Designing a minibinder for a Thermococcus DUF835 protein

The target is a DUF835 domain-containing protein from Thermococcus, possibly just one domain of it. Its largely helical site mixes leucines and aromatic side chains with lysines and other polar residues.

Target sequence: MSTISTLLENLKFGESILIEHSSTAPVHILFYELIKWAELNSYPILIDDFLDSLYLYKKHIKLSGLSNQPINNVVVIKLGGILEVGHVIGKVSVSESTILQKEYDYVFERVPHKRFLNIVVGFDKYLFLLQEKKELLSALHDILKYVGNKRRIAFYFINQDLIEVAAPAALPILEEGFTRVVRIGRNESAPPTVKLLKSIVD

Starting binder, 79 residues: DDDDDDFEEDIEELKQFYVDQMVYMFRQVKKKLKKKGGGDDIDKKIEKLKEALKKYLKSQVAYFNDDDVVEEFEERIEQ

Here is the predicted structure of the unmutated complex.
């Protein structure tokens, strides 16, 4: 049974799915499978790339002997960083948290697809840059306001080891607000372990 | 074809990426901490930040078993 097939059962537009993983989990495999699944089902893909995290996934995929071709043409909103991957349609600064959401909303409105899968990588690194509780809570609120947005099914890849250091309160808040919570663990044999911790959808 | 050379180049690029990113994150957070004027505990907060980023960096490079990456991070943030 494919790990991705369990994750993708009865998906509905408007869902936001938390994919939490340890630092050693081979999440690039799940990320790759998700992109391939979207292609097979003719879903357009939007990637929110915080702080060059998509570059890291691309490198891990190549080092694993998998093709980078599926990533080279995905639509990307770049939030900080300098290493461009895919087709970047907009860039959002991460230096001022009070401006980030306004800039993001502007670019999101201009995504050229009516409905799409939205894969978010590196949000955990962005939380590390936030040093005040009000900034953290505001960033989490901004993400949670997108829950229920019928334009997308969103997948947030979050390194739980980083979050425990950067913003330990963030993980419970996200787990409560997202429609599904999946934990990806290391498995000595492939494929990686996938545990569904929460689903509000039958 | 020199597949071993490509693989080693990719590994070195990845190591450099991790160091560059950790240095960037350290410098951005340190700048924010100093701007707030954290008083007597600002040095303690900066040291806590440094240790948190070292721990994260170690977790990301564990496969390479390469202490040199962590050492390079420390050297660069001492500038």
């Amino acid at each position: 049974m494919s790990t991705i097939s369990t994750l993708l059962e009865n998906l509905k537009f408007g869902e936001s799915i938390l994919i939490e993983h340890s630092s050693t989990a081979p999440v690039h495999i799940l990320f790759y499978e998700l992109i391939k699944w979207a292609e097979l089902n003719s879903y357009p893909i939007l990637i929110d790339d915080f702080l060059d995290s998509l570059y890291l996934y691309k490198k891990h995929i190549k080092l694993s002997g998998l093709s980078n071709q599926p990533i080279n043409n995905v639509v990307v909103i770049k939030l900080g960083g300098i290493l461009e991957v895919g087709h970047v349609i907009g860039k959002v600064s991460v230096s001022e948290s009070t401006i980030l959401q306004k800039e993001y909303d502007y670019v999101f409105e201009r995504v050229p697809h009516k409905r799409f899968l939205n894969i978010v990588v590196g949000f955990d690194k962005y939380l590390f840059l936030l040093q005040e509780k009000k900034e953290l809570l505001s960033a989490l609120h901004d993400i949670l306001k997108y829950v229920g947005n019928k334009r997308r099914i969103a997948f947030y890849f979050i390194n739980q080891d980083l979050i425990e250091v950067a913003a330990p309160a963030a993980l419970p808040i996200l787990e409560e607000g997202f429609t599904r919570v999946v934990r990806i663990g290391r498995n000595e044999s492939a494929p990686p372990t996938v545990k569904l911790l929460k689903s509000i959808v039958d | 074809d020199d597949d071993d050379d490509d693989f080693e180049e990719d590994i070195e690029e990845l190591k450099q990426f991790y160091v560059d990113q950790m240095v960037y994150m350290f410098r951005q957070v340190k700048k924010k901490l100093k701007k707030k004027g954290g008083g007597d505990d600002i040095d303690k907060k900066i040291e806590k930040l440094k240790e948190a980023l070292k721990k994260y960096l170690k977790s990301q490079v564990a496969y390479f078993n390469d202490d040199d990456v962590v050492e390079e991070f420390e050297e660069r943030i001492e500038q």

All structures and binding outcomes here are computed, not measured. Each candidate makes replacements in the running best, which at first is the starting binder.

1. What do L14A, L33E and K36P do in the binder's first helix? Predicted binding is far weaker. Originally L14 rests against target H60, L33 grazes target Q131 and K36 meets target E132; afterward the binder cannot be reliably placed. Alanine may give up useful packing and proline may disrupt the helix, but their effects cannot be separated.

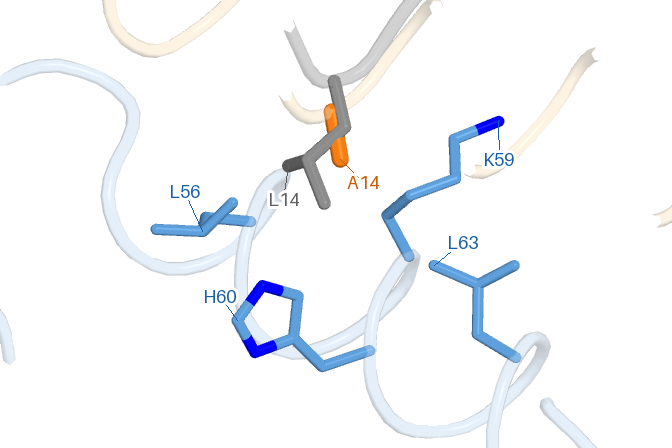
L14A is shown with the old side chain in gray, the new one in orange, and target L56, K59, H60 and L63 in blue. Dashes in these pictures mark polar contacts in a single prediction; the discussion ignores those that don't recur across predictions.

2. How does the binder fare with Q21T and V69G? Predicted binding weakens. Q21, in the first helix, hydrogen-bonds to target K125 and the backbone of target L51, whereas the shorter threonine only brushes K125. Position 69, in the third helix, has no lasting contact either way, so the loss at 21 is the likelier cause.

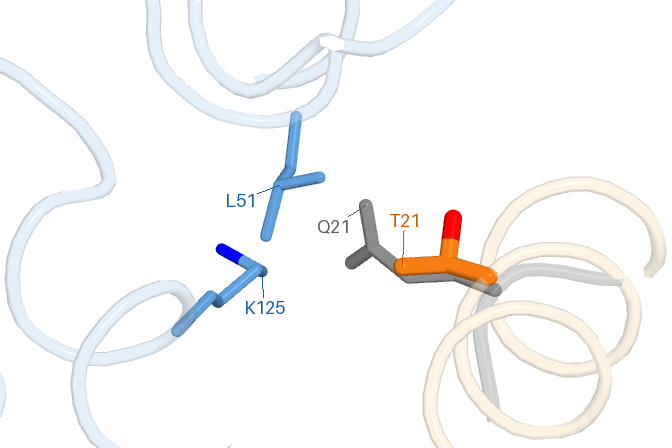
Q21T is shown beside target L51 and K125.

3. What follows from F17T in the first helix and S59A in the second? Predicted binding becomes far stronger, and this candidate is now the running best. F17 lies against target D52, Y55, L56 and L83, while threonine keeps only Y55 and L56. Alanine trades serine's hydrogen bond to target S23 for packing, and binder L33 and K45 engage target Q131. A smaller residue at 17 may let the helices settle better, though either replacement could be responsible.

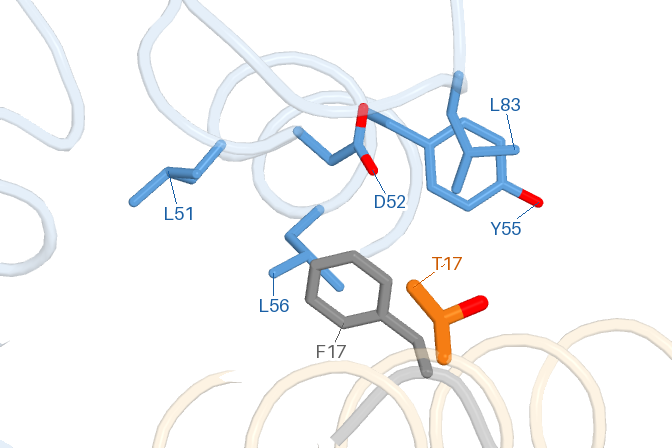
F17T is shown among target L51, D52, Y55, L56 and L83.

4. With T17 and A59 carried forward, what do Y18Q, Q21T and A52L bring? They make predicted binding much weaker. Position 18 stays against target L56 but loses its packing and hydrogen bond with target H60, and position 21 again gives up its hydrogen bonds. In the second helix, A52 touches only target V165, while leucine also reaches target F128 and L162. That bulk may unsettle the neighboring fit, since binder L33 and K45 let go of target Q131.

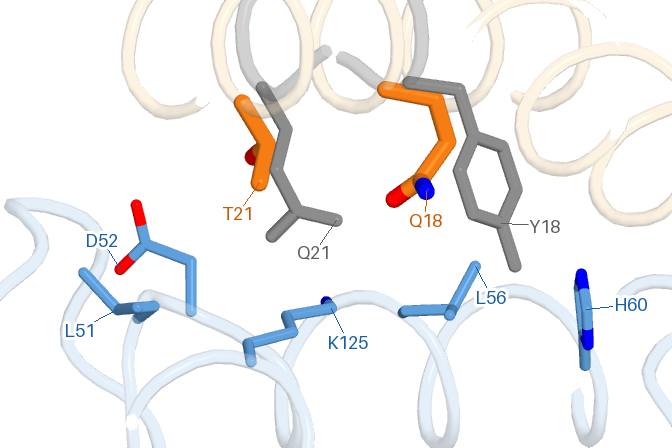
Q21T and Y18Q appear with target L51, D52, L56, H60 and K125.

5. What about F7Y, Y18Q and Q21V, all in the first helix? Predicted binding is stronger, and all three enter the running best. Y7 keeps the contact with target L63, and Q18 retains target L56 but not H60. Valine cannot form Q21's hydrogen bonds, yet it packs against target K125, whose long hydrocarbon stem suits a nonpolar neighbor. Binder T17 gains target L83, and binder Y24 gains target L51. Because Y18Q is shared with the previous candidate, that loss more plausibly involves Q21T or A52L.

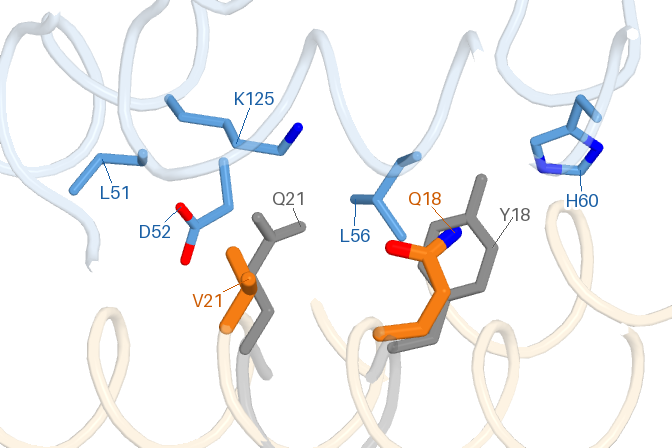
Q21V and Y18Q appear with target L51, D52, L56, H60 and K125.

6. How does this new running best respond to A52L and A59S? Its predicted binding is far weaker. Leucine again extends beyond target V165 to F128 and L162, and the same two contacts with target Q131 disappear. A59 nestles against target S23 and T24, whereas serine hardly reaches S23. The recurring pattern suggests crowding at 52, although serine may contribute.

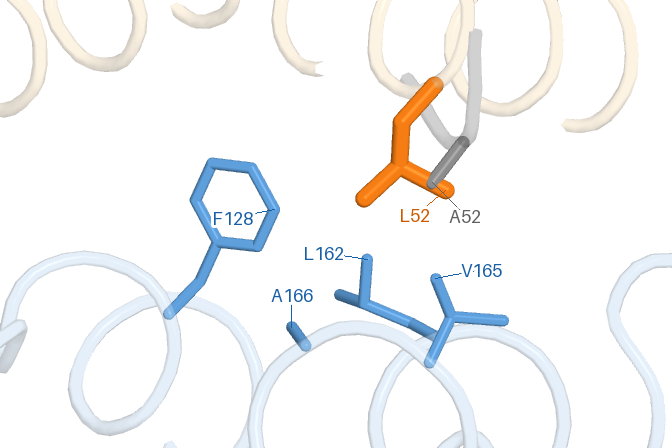
A52L is drawn against target F128, L162, V165 and A166.

7. What is the effect of E13G, T17L and K36R? Much weaker predicted binding results, with no dependable bound arrangement. Glycine removes the side chain that hydrogen-bonds to target Y55 and forms a salt bridge with target K59, and it tends to destabilize helices. Leucine may also be too bulky where T17 meets target Y55, L56 and L83. K36 only skims target Q131 and E132, making its replacement a less likely cause.

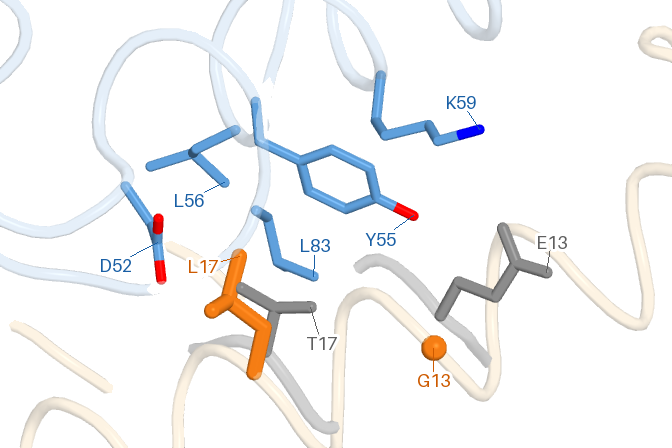
T17L and E13G are shown near target D52, Y55, L56, K59 and L83.

8. Where do T17D and V29A lead? Predicted binding weakens sharply. Aspartate adds a hydrogen bond to target Y55 but loses target L56, and it puts a charge in a rather nonpolar patch. V29 fits against target F128, L129 and Q131, all of which alanine scarcely reaches. Both replacements plausibly sacrifice hydrophobic packing that the new bond cannot repay.

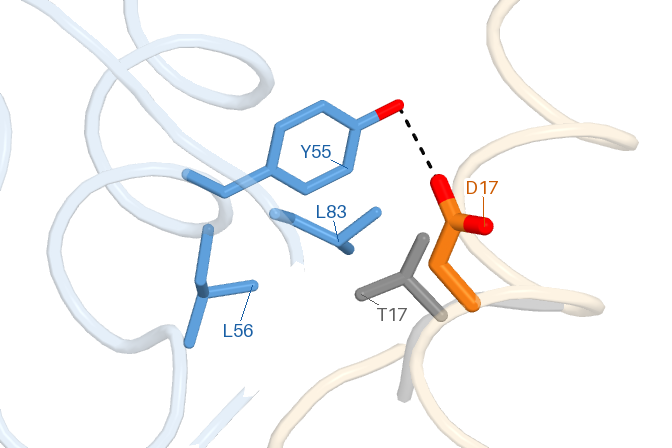
T17D is shown beside target Y55, L56 and L83.

9. What happens with E13Q and Y24R? This candidate has far weaker predicted binding. Position 13 loses its hold on target Y55 and K59, position 24 leaves target L51, and neither finds a stable partner. The binder shifts, also separating its V21 from target K125 and its V29 from target F128. Both replacements make the binder more positive, which may be unfavorable beside the target's lysines.

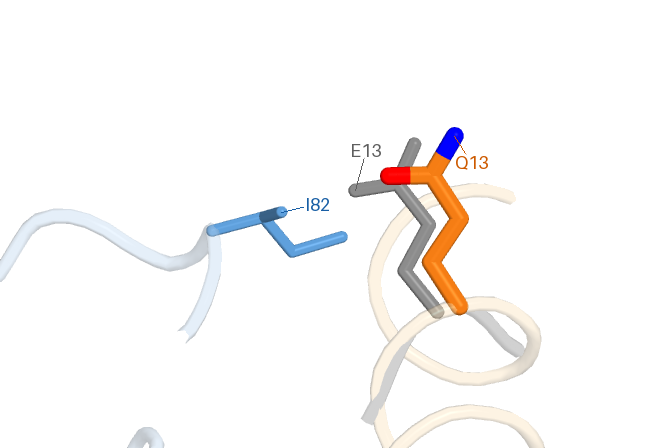
E13Q is shown with target I82, the old binder laid onto the new pose.

10. How do T17F and K48V compare with the running best? Predicted binding is much weaker. Phenylalanine regains target D52, while valine in the second helix loses most of K48's contact with target V165. Binder Y56 also leaves target L162, and binder A59 leaves target T24. The large ring may disturb the fit at a distance, but K48V could share the responsibility.

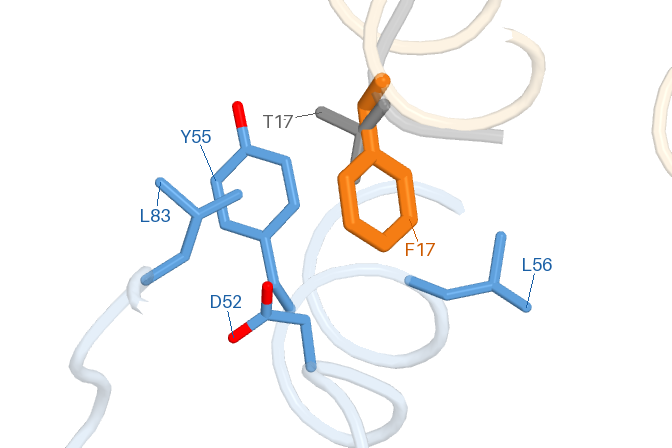
T17F is drawn among target D52, Y55, L56 and L83.

11. What comes of V21F and V29Y? They leave predicted binding far weaker, and the binder's placement becomes uncertain. V21 had rested on target K125, and V29 on target F128, L129 and Q131. Aromatic rings may not fit one or both spaces, though there are no reliable new contacts to confirm this.

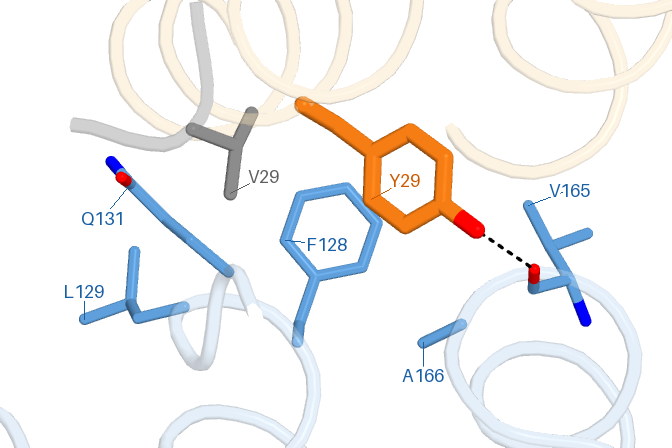
V29Y appears with target F128, L129, Q131, V165 and A166.

12. What if T17F and A59S restore both starting residues? Predicted binding turns much weaker. F17 recovers target D52 and S59 its hydrogen bond to target S23, but binder D10 and L14 stop packing against target K59, and binder E13 loses its bond to target Y55. This mirrors the third candidate, supporting T17 and A59 as a pair without isolating either.

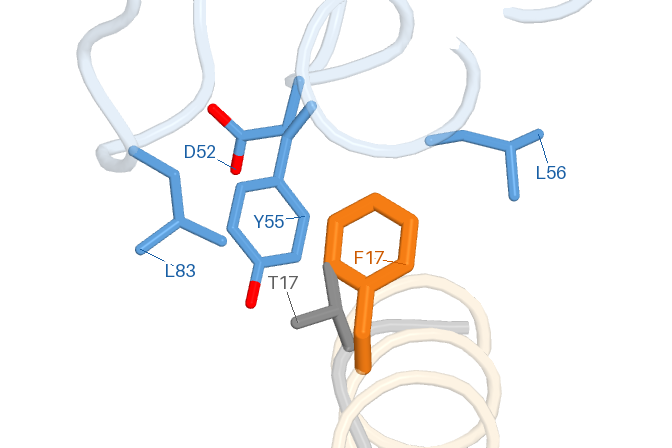
T17F is shown next to target D52, Y55, L56 and L83.

13. What do K15V, V21I and Q28V do along the first helix? Predicted binding is about the same, so the running best stays. Position 15 has no lasting contact before or after. Isoleucine keeps target K125 and adds target D52 and L56, while V28 sits more firmly on target L129 than glutamine does. The contacts do not explain why this added packing brings no gain.

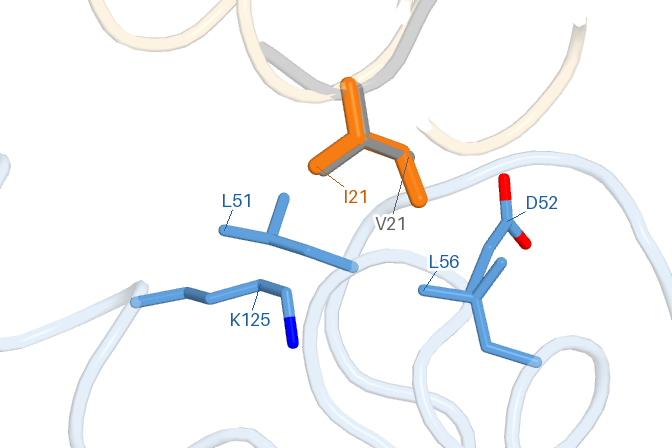
V21I is shown among target L51, D52, L56 and K125.

14. How does a candidate with D4E, E13Q and Q18E perform? Predicted binding is essentially unchanged, and the replacements are not kept. Position 4, in a loop, stays free of the target. Q13 exchanges the salt bridge to target K59 for a hydrogen bond, while E18 keeps target L56 and bonds to target H60. The charge at 13 thus seems dispensable here, perhaps because E18 compensates, which casts more suspicion on Y24R in the ninth candidate.

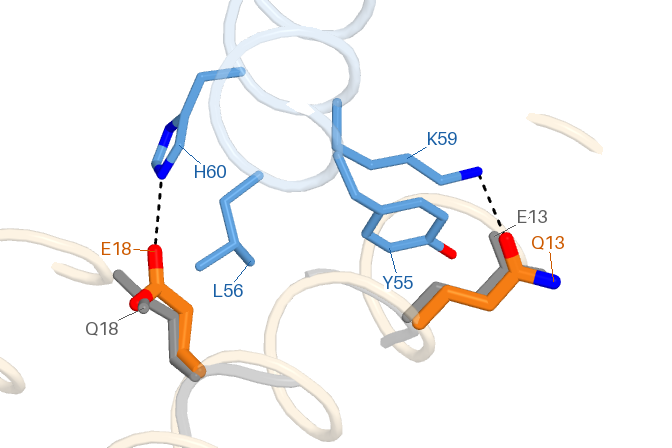
E13Q and Q18E appear with target Y55, L56, K59 and H60.

15. What results from D2L, D5E and V21I? Predicted binding holds roughly level, and the running best is retained. Loop positions 2 and 5 make no persistent target contact in either form. Isoleucine again reaches target D52 and L56 as well as K125, suggesting that this slight enlargement is tolerated without clear benefit.

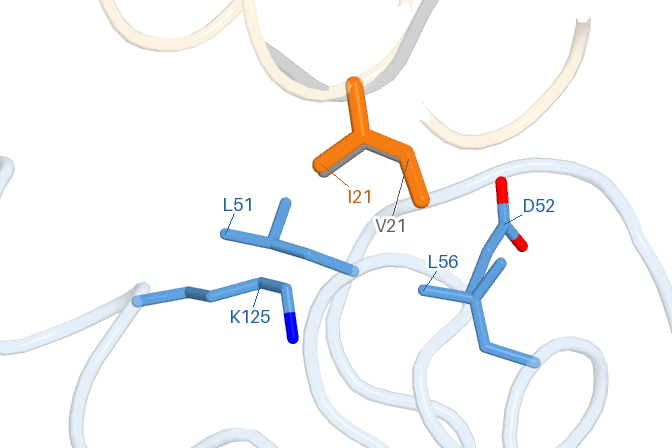
V21I is drawn beside target L51, D52, L56 and K125.

The best design overall is the fifth candidate, carrying F7Y, F17T, Y18Q, Q21V and S59A. Its predicted binding is far stronger than the starting binder's, and its interface is modelled with confidence.

Final sequence: DDDDDDYEEDIEELKQTQVDVMVYMFRQVKKKLKKKGGGDDIDKKIEKLKEALKKYLKAQVAYFNDDDVVEEFEERIEQ

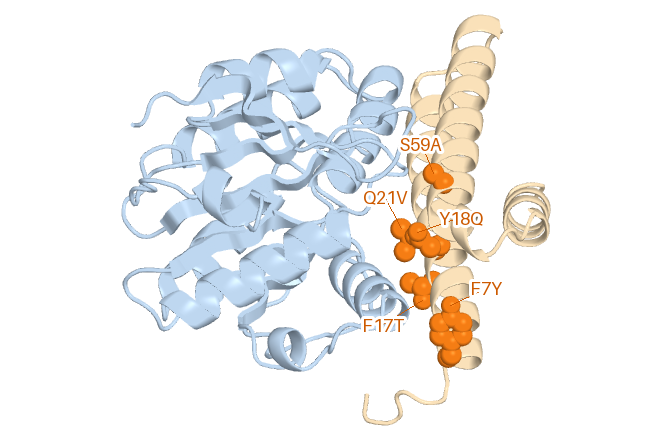
The whole final complex shows the target in pale blue and the binder in pale orange, with side chains that differ from the start as orange spheres.

For this target, the predictions favor two helices with a mostly nonpolar face and polar edges. In the first, binder Y7 and I11 cover target L63, L14 meets target K59 and H60, Y24 meets target L51, and M25 and V29 cover target F128 and L129. Acidic D10 and E13 pair with target K59, and D10 also with target K62. In the second helix, binder L49 and L53 lie on target F128, and Y56 on target K125 and L162.

Fit appears to matter more than added contact. The predictions favor compact, uncharged threonine at binder position 17, valine or isoleucine at 21, valine at 29, and alanine at 52 and 59. They disfavor designs with phenylalanine, leucine or aspartate at 17, threonine or phenylalanine at 21, arginine at 24, alanine or tyrosine at 29, leucine at 52, serine at 59, or helix breakers in the first helix. Since every candidate combines replacements, these preferences for individual positions remain inferences.